# Reading an antibody interface, one mutant at a time

The target, a carrier domain-containing protein from Mesorhizobium sp.: MGGMKLIREVYTGVDWPLLDSFGEHRPSRLMQDQVTEAIYAAIEEVNLQLPHEQRLEKSLQTRFFGPDGSGLDSLGLVNLIVLVEQKVEEHAGKSISLVNDEVMSLSDSPFESVAKLSNFITSQLQS

The starting antibody Fv: VH: EVQLVESGGGLVQPGGSLRLSCAASGFNLGMFDMVWVRQAPGKGLEWVAFIRLFTDNKYYADTMKGRFTISRDNSKNTLYLQMNSLRAEDTAVYYCTRFGPLKELRNVWGQGTLVTVSS VL: DIQMTQSPSSLSASVGDRVTITCSASSSVSYVYWYQQKPGKSPKPWIYRTSNLYSGVPSRFSGSGSGTDFTLTISSLQPEDFATYYCQHYSSSSYTFGQGTKVEIK

The site combines helical residues, including S74, L75, V78, N79 and M104, with loop residues such as F65, G69, D73, D101 and F111. Binder residues are marked VH or VL and numbered sequentially along each chain; unmarked residues are the target's. All structures and outcomes here are model predictions, untested by experiment.

## 1. VL R49Y and VL S91F

VL R49 in CDR-L2 grazes V78, while VL S91 in CDR-L3 has no steady contact. Does this mutant bind more tightly or more loosely than the starting design?

Prediction: more loosely. The complex cannot be modelled with confidence, leaving the cause unclear. The starting design remains the running best.

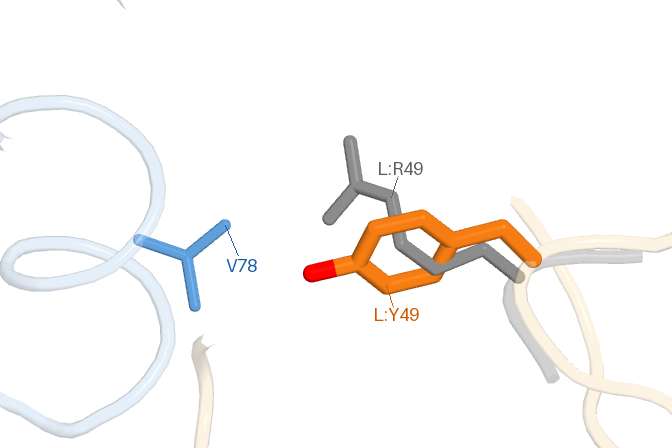
VL R49Y near V78, overlaid on the earlier pose, with the old side chain gray, the new one orange and target residues blue. These views use one predicted model apiece and draw its polar contacts as dashes; the text goes by what most predictions agree on, which may be fewer bonds.

## 2. VH T55V and VL S92R

VH T55 in CDR-H2 rests on G69, and VL S92 on D73. Is this mutant better, worse or tied?

Prediction: better, so both changes are kept. VH V55 packs against F65 and P67, while VL R92 hydrogen-bonds to Q54 and the backbone of G69 and G71. Valine suits a nonpolar patch and arginine can reach exposed carbonyls, so either may help.

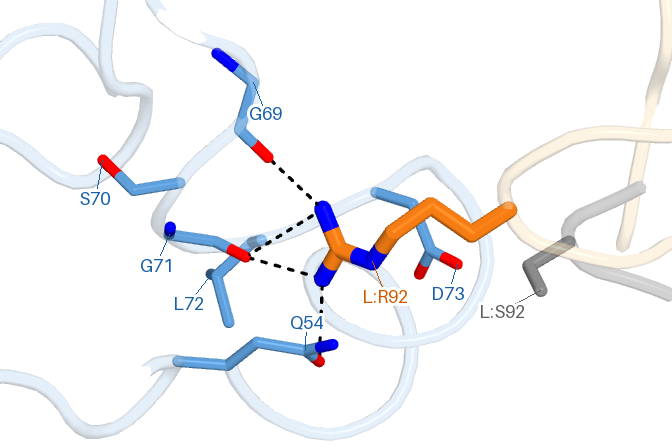
VL S92R beside Q54 and the G69–D73 loop.

## 3. VH F54R and VH L105F

VH F54 in CDR-H2 contacts F65, S109 and F111; VH L105 in CDR-H3 contacts V99, N100 and M104. Is this an improvement or a regression?

Prediction: a large regression. VH R54 forms a salt bridge with E112 but loses S109 and F111, while VH F105 adds V78 and I81. Lost aromatic packing may outweigh these gains, though the larger VH F105 could also be responsible.

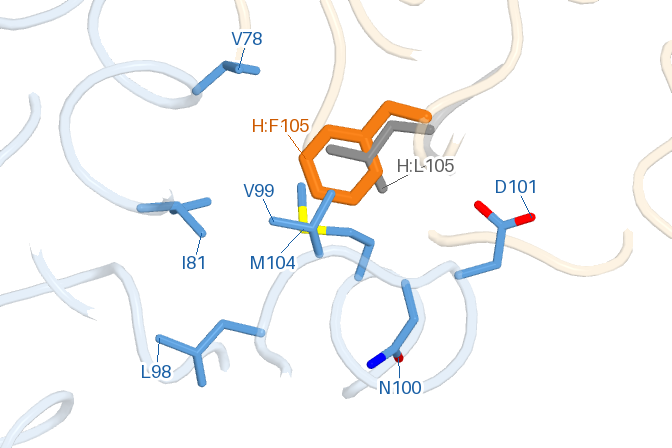
VH L105F among V78, I81, V99, N100 and M104.

## 4. VH N57G and VL R92D

VH N57 in CDR-H2 hydrogen-bonds to the G69 backbone, and VL R92 to Q54, G69 and G71. Good or bad for binding?

Prediction: very bad, with no reliable pose. Glycine has no side chain to bond with, and aspartate would bring negative charge near carbonyls and D73. Either could undo the hold on this loop.

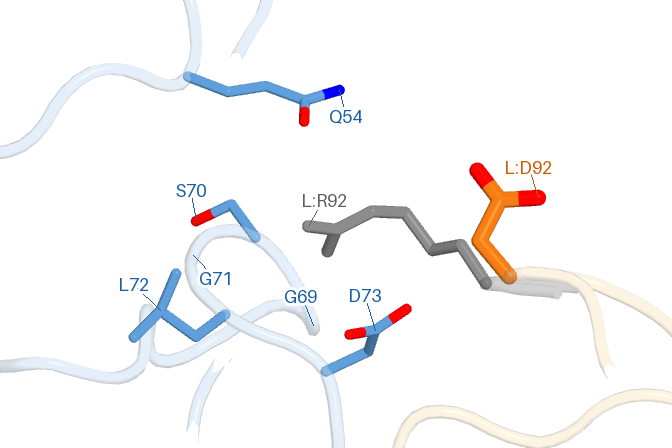
VL R92D by Q54, G69, G71 and D73.

## 5. VH N57S and VH R98L

VH N57 bonds to G69, and VH R98 in CDR-H3 forms a salt bridge with D101. Would these changes strengthen the grip?

Prediction: no, they weaken it greatly, and the mutant cannot be placed confidently. Serine may be too short to reach G69, and leucine cannot pair with a charge.

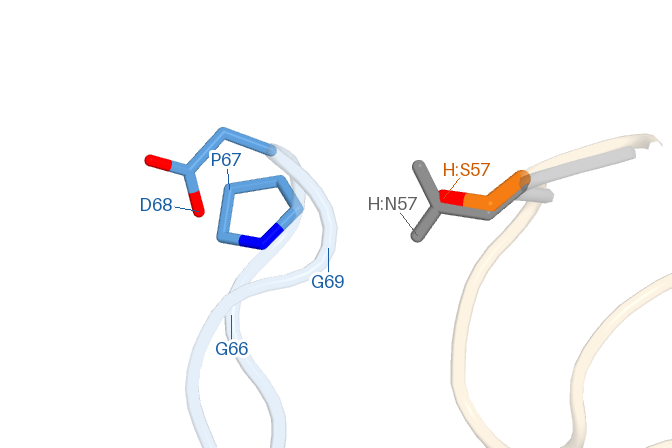
VH N57S near G66–G69, overlaid on the earlier pose.

## 6. VH P101F

VH P101 in CDR-H3 sits against V78. Which way does affinity shift?

Prediction: downward. VH F101 touches S74, L75 and V78, but VH F99 loses L75. The wider contact does not pay, perhaps because proline shapes the loop or the larger ring crowds its neighbors.

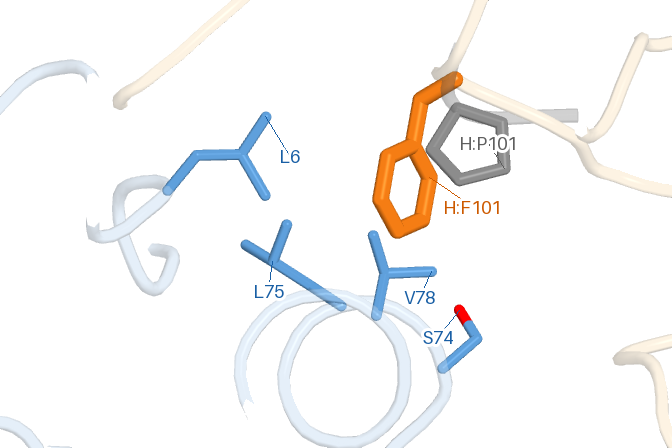
VH P101F by S74, L75 and V78, with the old binder overlaid on the new pose.

## 7. VH L53V and VH F54L

Both CDR-H2 residues touch F65, and VH F54 also reaches S109 and F111. Will binding be tighter or looser?

Prediction: much looser. Both replacements keep F65, and VH L54 keeps F111, but VH R52 loses its bond to G69. The smaller side chains may fill this hydrophobic patch less well.

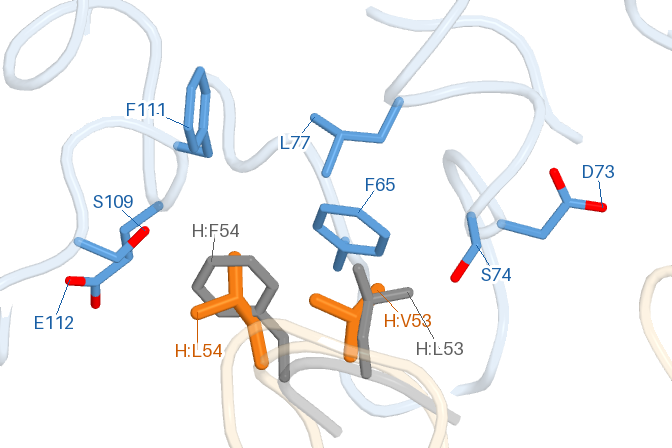
VH L53V and VH F54L near F65, L77 and F111.

## 8. VH L53F and VH L105I

VH L53 lies against F65, and VH L105 against V99, N100 and M104. Better, worse or a tie?

Prediction: worse. VH F53 adds D73, S74 and L77, but its neighbor VH F54 loses F111, and VH I105 loses N100. Extra bulk may displace useful packing, although the two effects cannot be separated.

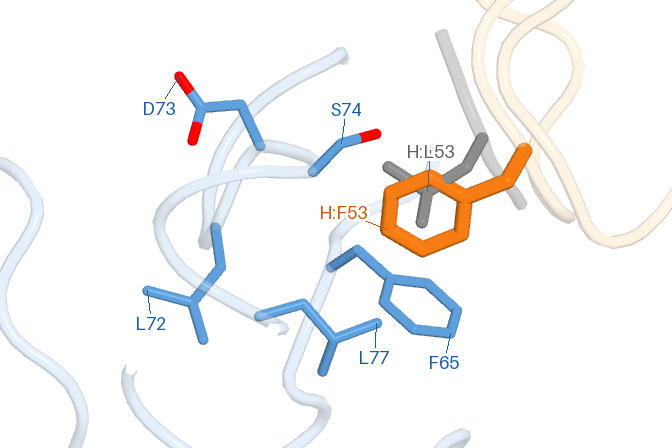
VH L53F beside F65, D73, S74 and L77.

## 9. VH L53H and VH F54S

These positions share F65, with VH F54 extending to S109 and F111. Does the mutant advance on the running best or fall behind?

Prediction: it falls far behind, and no dependable pose emerges. More polar side chains probably make poor partners for the target's phenylalanines.

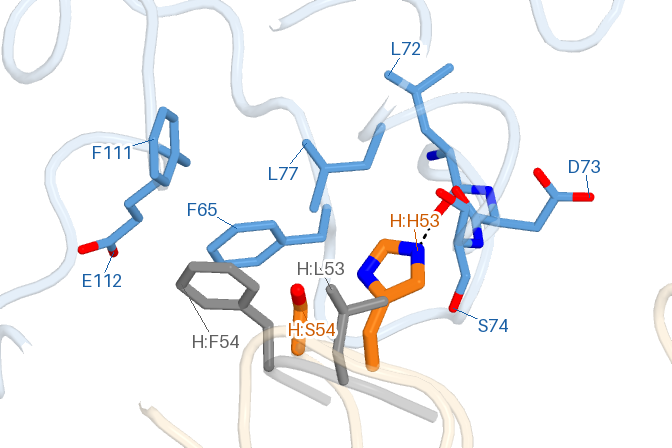
VH L53H and VH F54S near F65, L77 and F111.

## 10. VH K103R and VL R92S

VH K103 in CDR-H3 has no lasting contact, while VL R92 bonds to Q54, G69 and G71. Is this pair good or bad for binding?

Prediction: bad. VH R103 finds no steady partner either, and VL S92 merely rests on D73. The lost hydrogen bonds are the likelier cause, suggesting that arginine contributed to the gain in mutant 2.

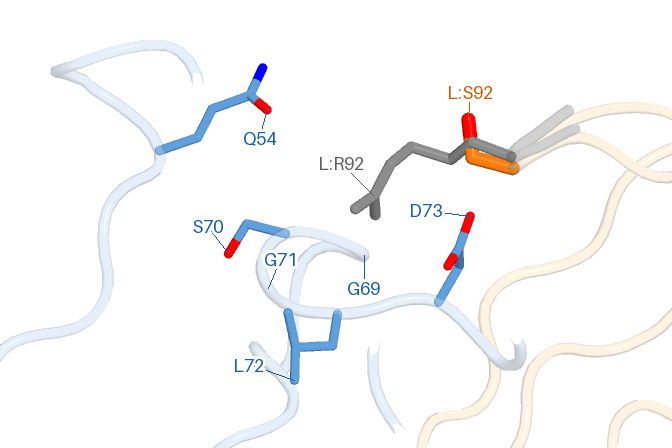
VL R92S beside Q54, G69, G71 and D73.

## 11. VH M31Y and VL R49T

VH M31 in CDR-H1 touches M104 and S109. In the running best, VL R49 hydrogen-bonds to N79. Would this pair firm up the grip?

Prediction: yes, and both changes carry forward. VH Y31 retains the packing and adds hydrogen bonds to the backbone of L106 and S109, while VL T49 gives up N79. Tyrosine's combination of ring and hydroxyl is a plausible source of the gain, though it is not tested alone here.

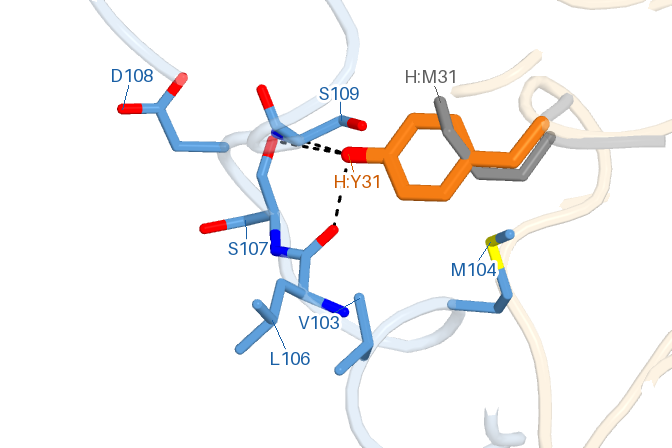
VH M31Y against M104, L106 and S109.

## 12. VH L102R

VH L102 in CDR-H3 packs against V78. In which direction does affinity move?

Prediction: sharply upward, making this the running best. VH R102 keeps V78, adds L75 and hydrogen-bonds to N79, which VL R49 previously engaged. Arginine probably suits this helix because its hydrocarbon stem covers nonpolar residues while its tip reaches a polar one.

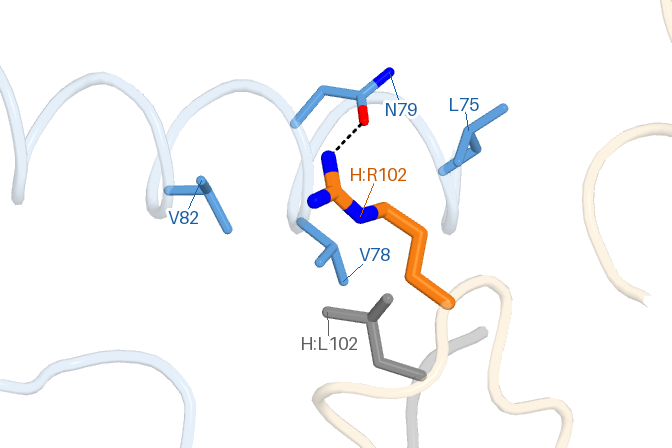
VH L102R along L75, V78, N79 and V82.

## 13. VH Y31L

VH Y31 now contacts M104, L106, S109 and F111 and bonds to the L106 backbone. Does leucine bind more tightly or more loosely?

Prediction: more loosely. VH L31 retains only M104 and S109, much like the original methionine. This single change supports a role for tyrosine's ring, its hydrogen bonding or both.

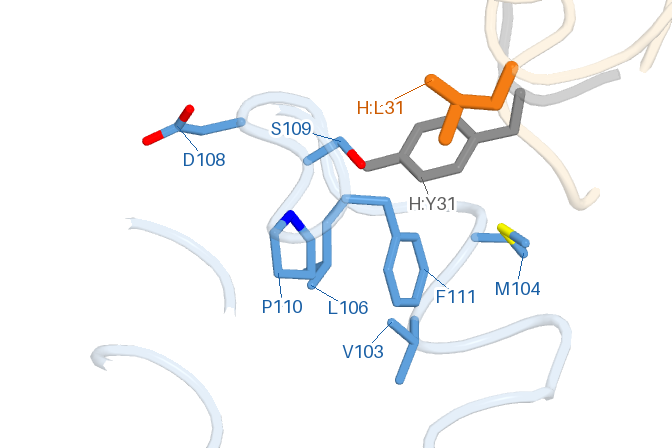
VH Y31L near M104, L106, S109 and F111.

## 14. VH F32V

VH F32 in CDR-H1 leans on M104. Would you call this mutant better, worse or tied?

Prediction: tied, so VH F32 stays. Valine only brushes M104, while VH Y31 loses F111 and gains backbone bonds to S107 and S109. The phenylalanine contact may matter little, or these adjustments may compensate.

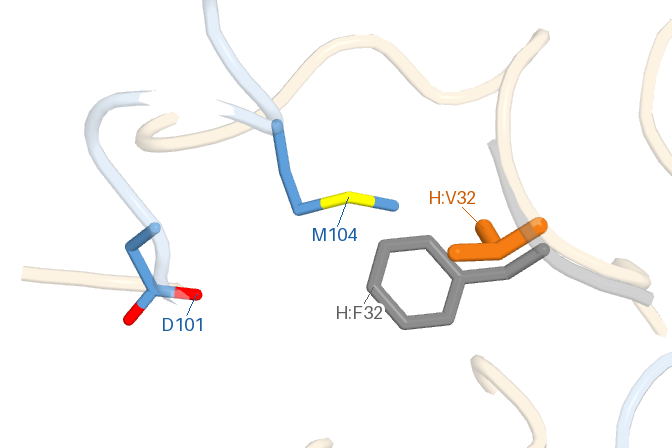
VH F32V near D101 and M104.

## 15. VL Y33F

VL Y33, in the CDR-L1 region, makes glancing contact with L75. Improvement or regression?

Prediction: neither; it performs on par and is not adopted. VL F33 has no steady contact, suggesting that the hydroxyl contributes little at this edge of the interface.

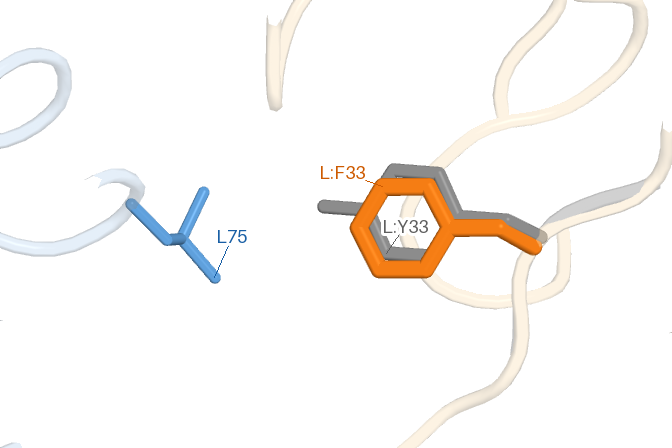
VL Y33F near L75.

## 16. VH R98W

VH R98 pairs with the negatively charged D101. Is tryptophan good or bad for binding?

Prediction: bad. VH W98 makes no lasting contact, and VH V2 also loses D101. Losing the salt bridge is the likely cost, consistent with mutant 5.

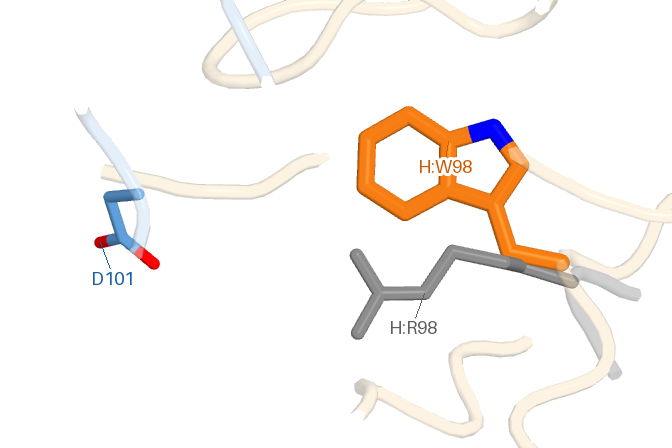
VH R98W beside D101.

## What this target wants from a binder

The overall best is mutant 12, carrying VH M31Y, VH T55V, VH L102R, VL R49T and VL S92R. It is predicted to bind far better than the start, with a confidently modelled interface.

Its sequence: VH: EVQLVESGGGLVQPGGSLRLSCAASGFNLGYFDMVWVRQAPGKGLEWVAFIRLFVDNKYYADTMKGRFTISRDNSKNTLYLQMNSLRAEDTAVYYCTRFGPRKELRNVWGQGTLVTVSS VL: DIQMTQSPSSLSASVGDRVTITCSASSSVSYVYWYQQKPGKSPKPWIYTTSNLYSGVPSRFSGSGSGTDFTLTISSLQPEDFATYYCQHYSRSSYTFGQGTKVEIK

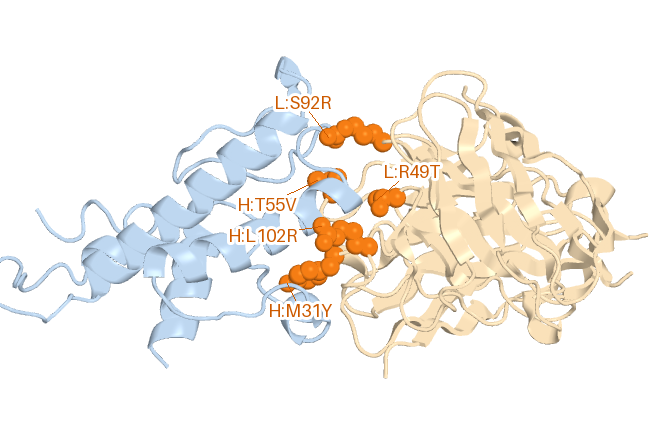
The final complex, with the target pale blue, the binder pale orange and side chains that differ from the start as orange spheres.

The predictions favor side chains that both pack and hydrogen-bond: VH R102 across L75, V78 and N79, and VH Y31 against the M104–F111 stretch. They also favor a positive charge at VH R98 opposite D101, and compact VH P101 against the helix. Single changes support all four choices.

Paired changes give less direct support for hydrogen-bond donors at VL R92 and VH N57 facing the G69 loop, and for hydrophobic VH L53, VH F54 and VH V55 around F65. Leucine remains the best-supported choice at VH 105, beside V99 and M104. VH 32 and VL 33 tolerate the substitutions tried, without predicted gain.

The models argue against shrinking VH F54 or making it polar, removing the charge at VH 98, or putting an acid at VL 92. Nor do they reward bulk for its own sake: mutants with phenylalanine at VH 53, VH 101 or VH 105 all gain contacts yet are predicted to bind less well.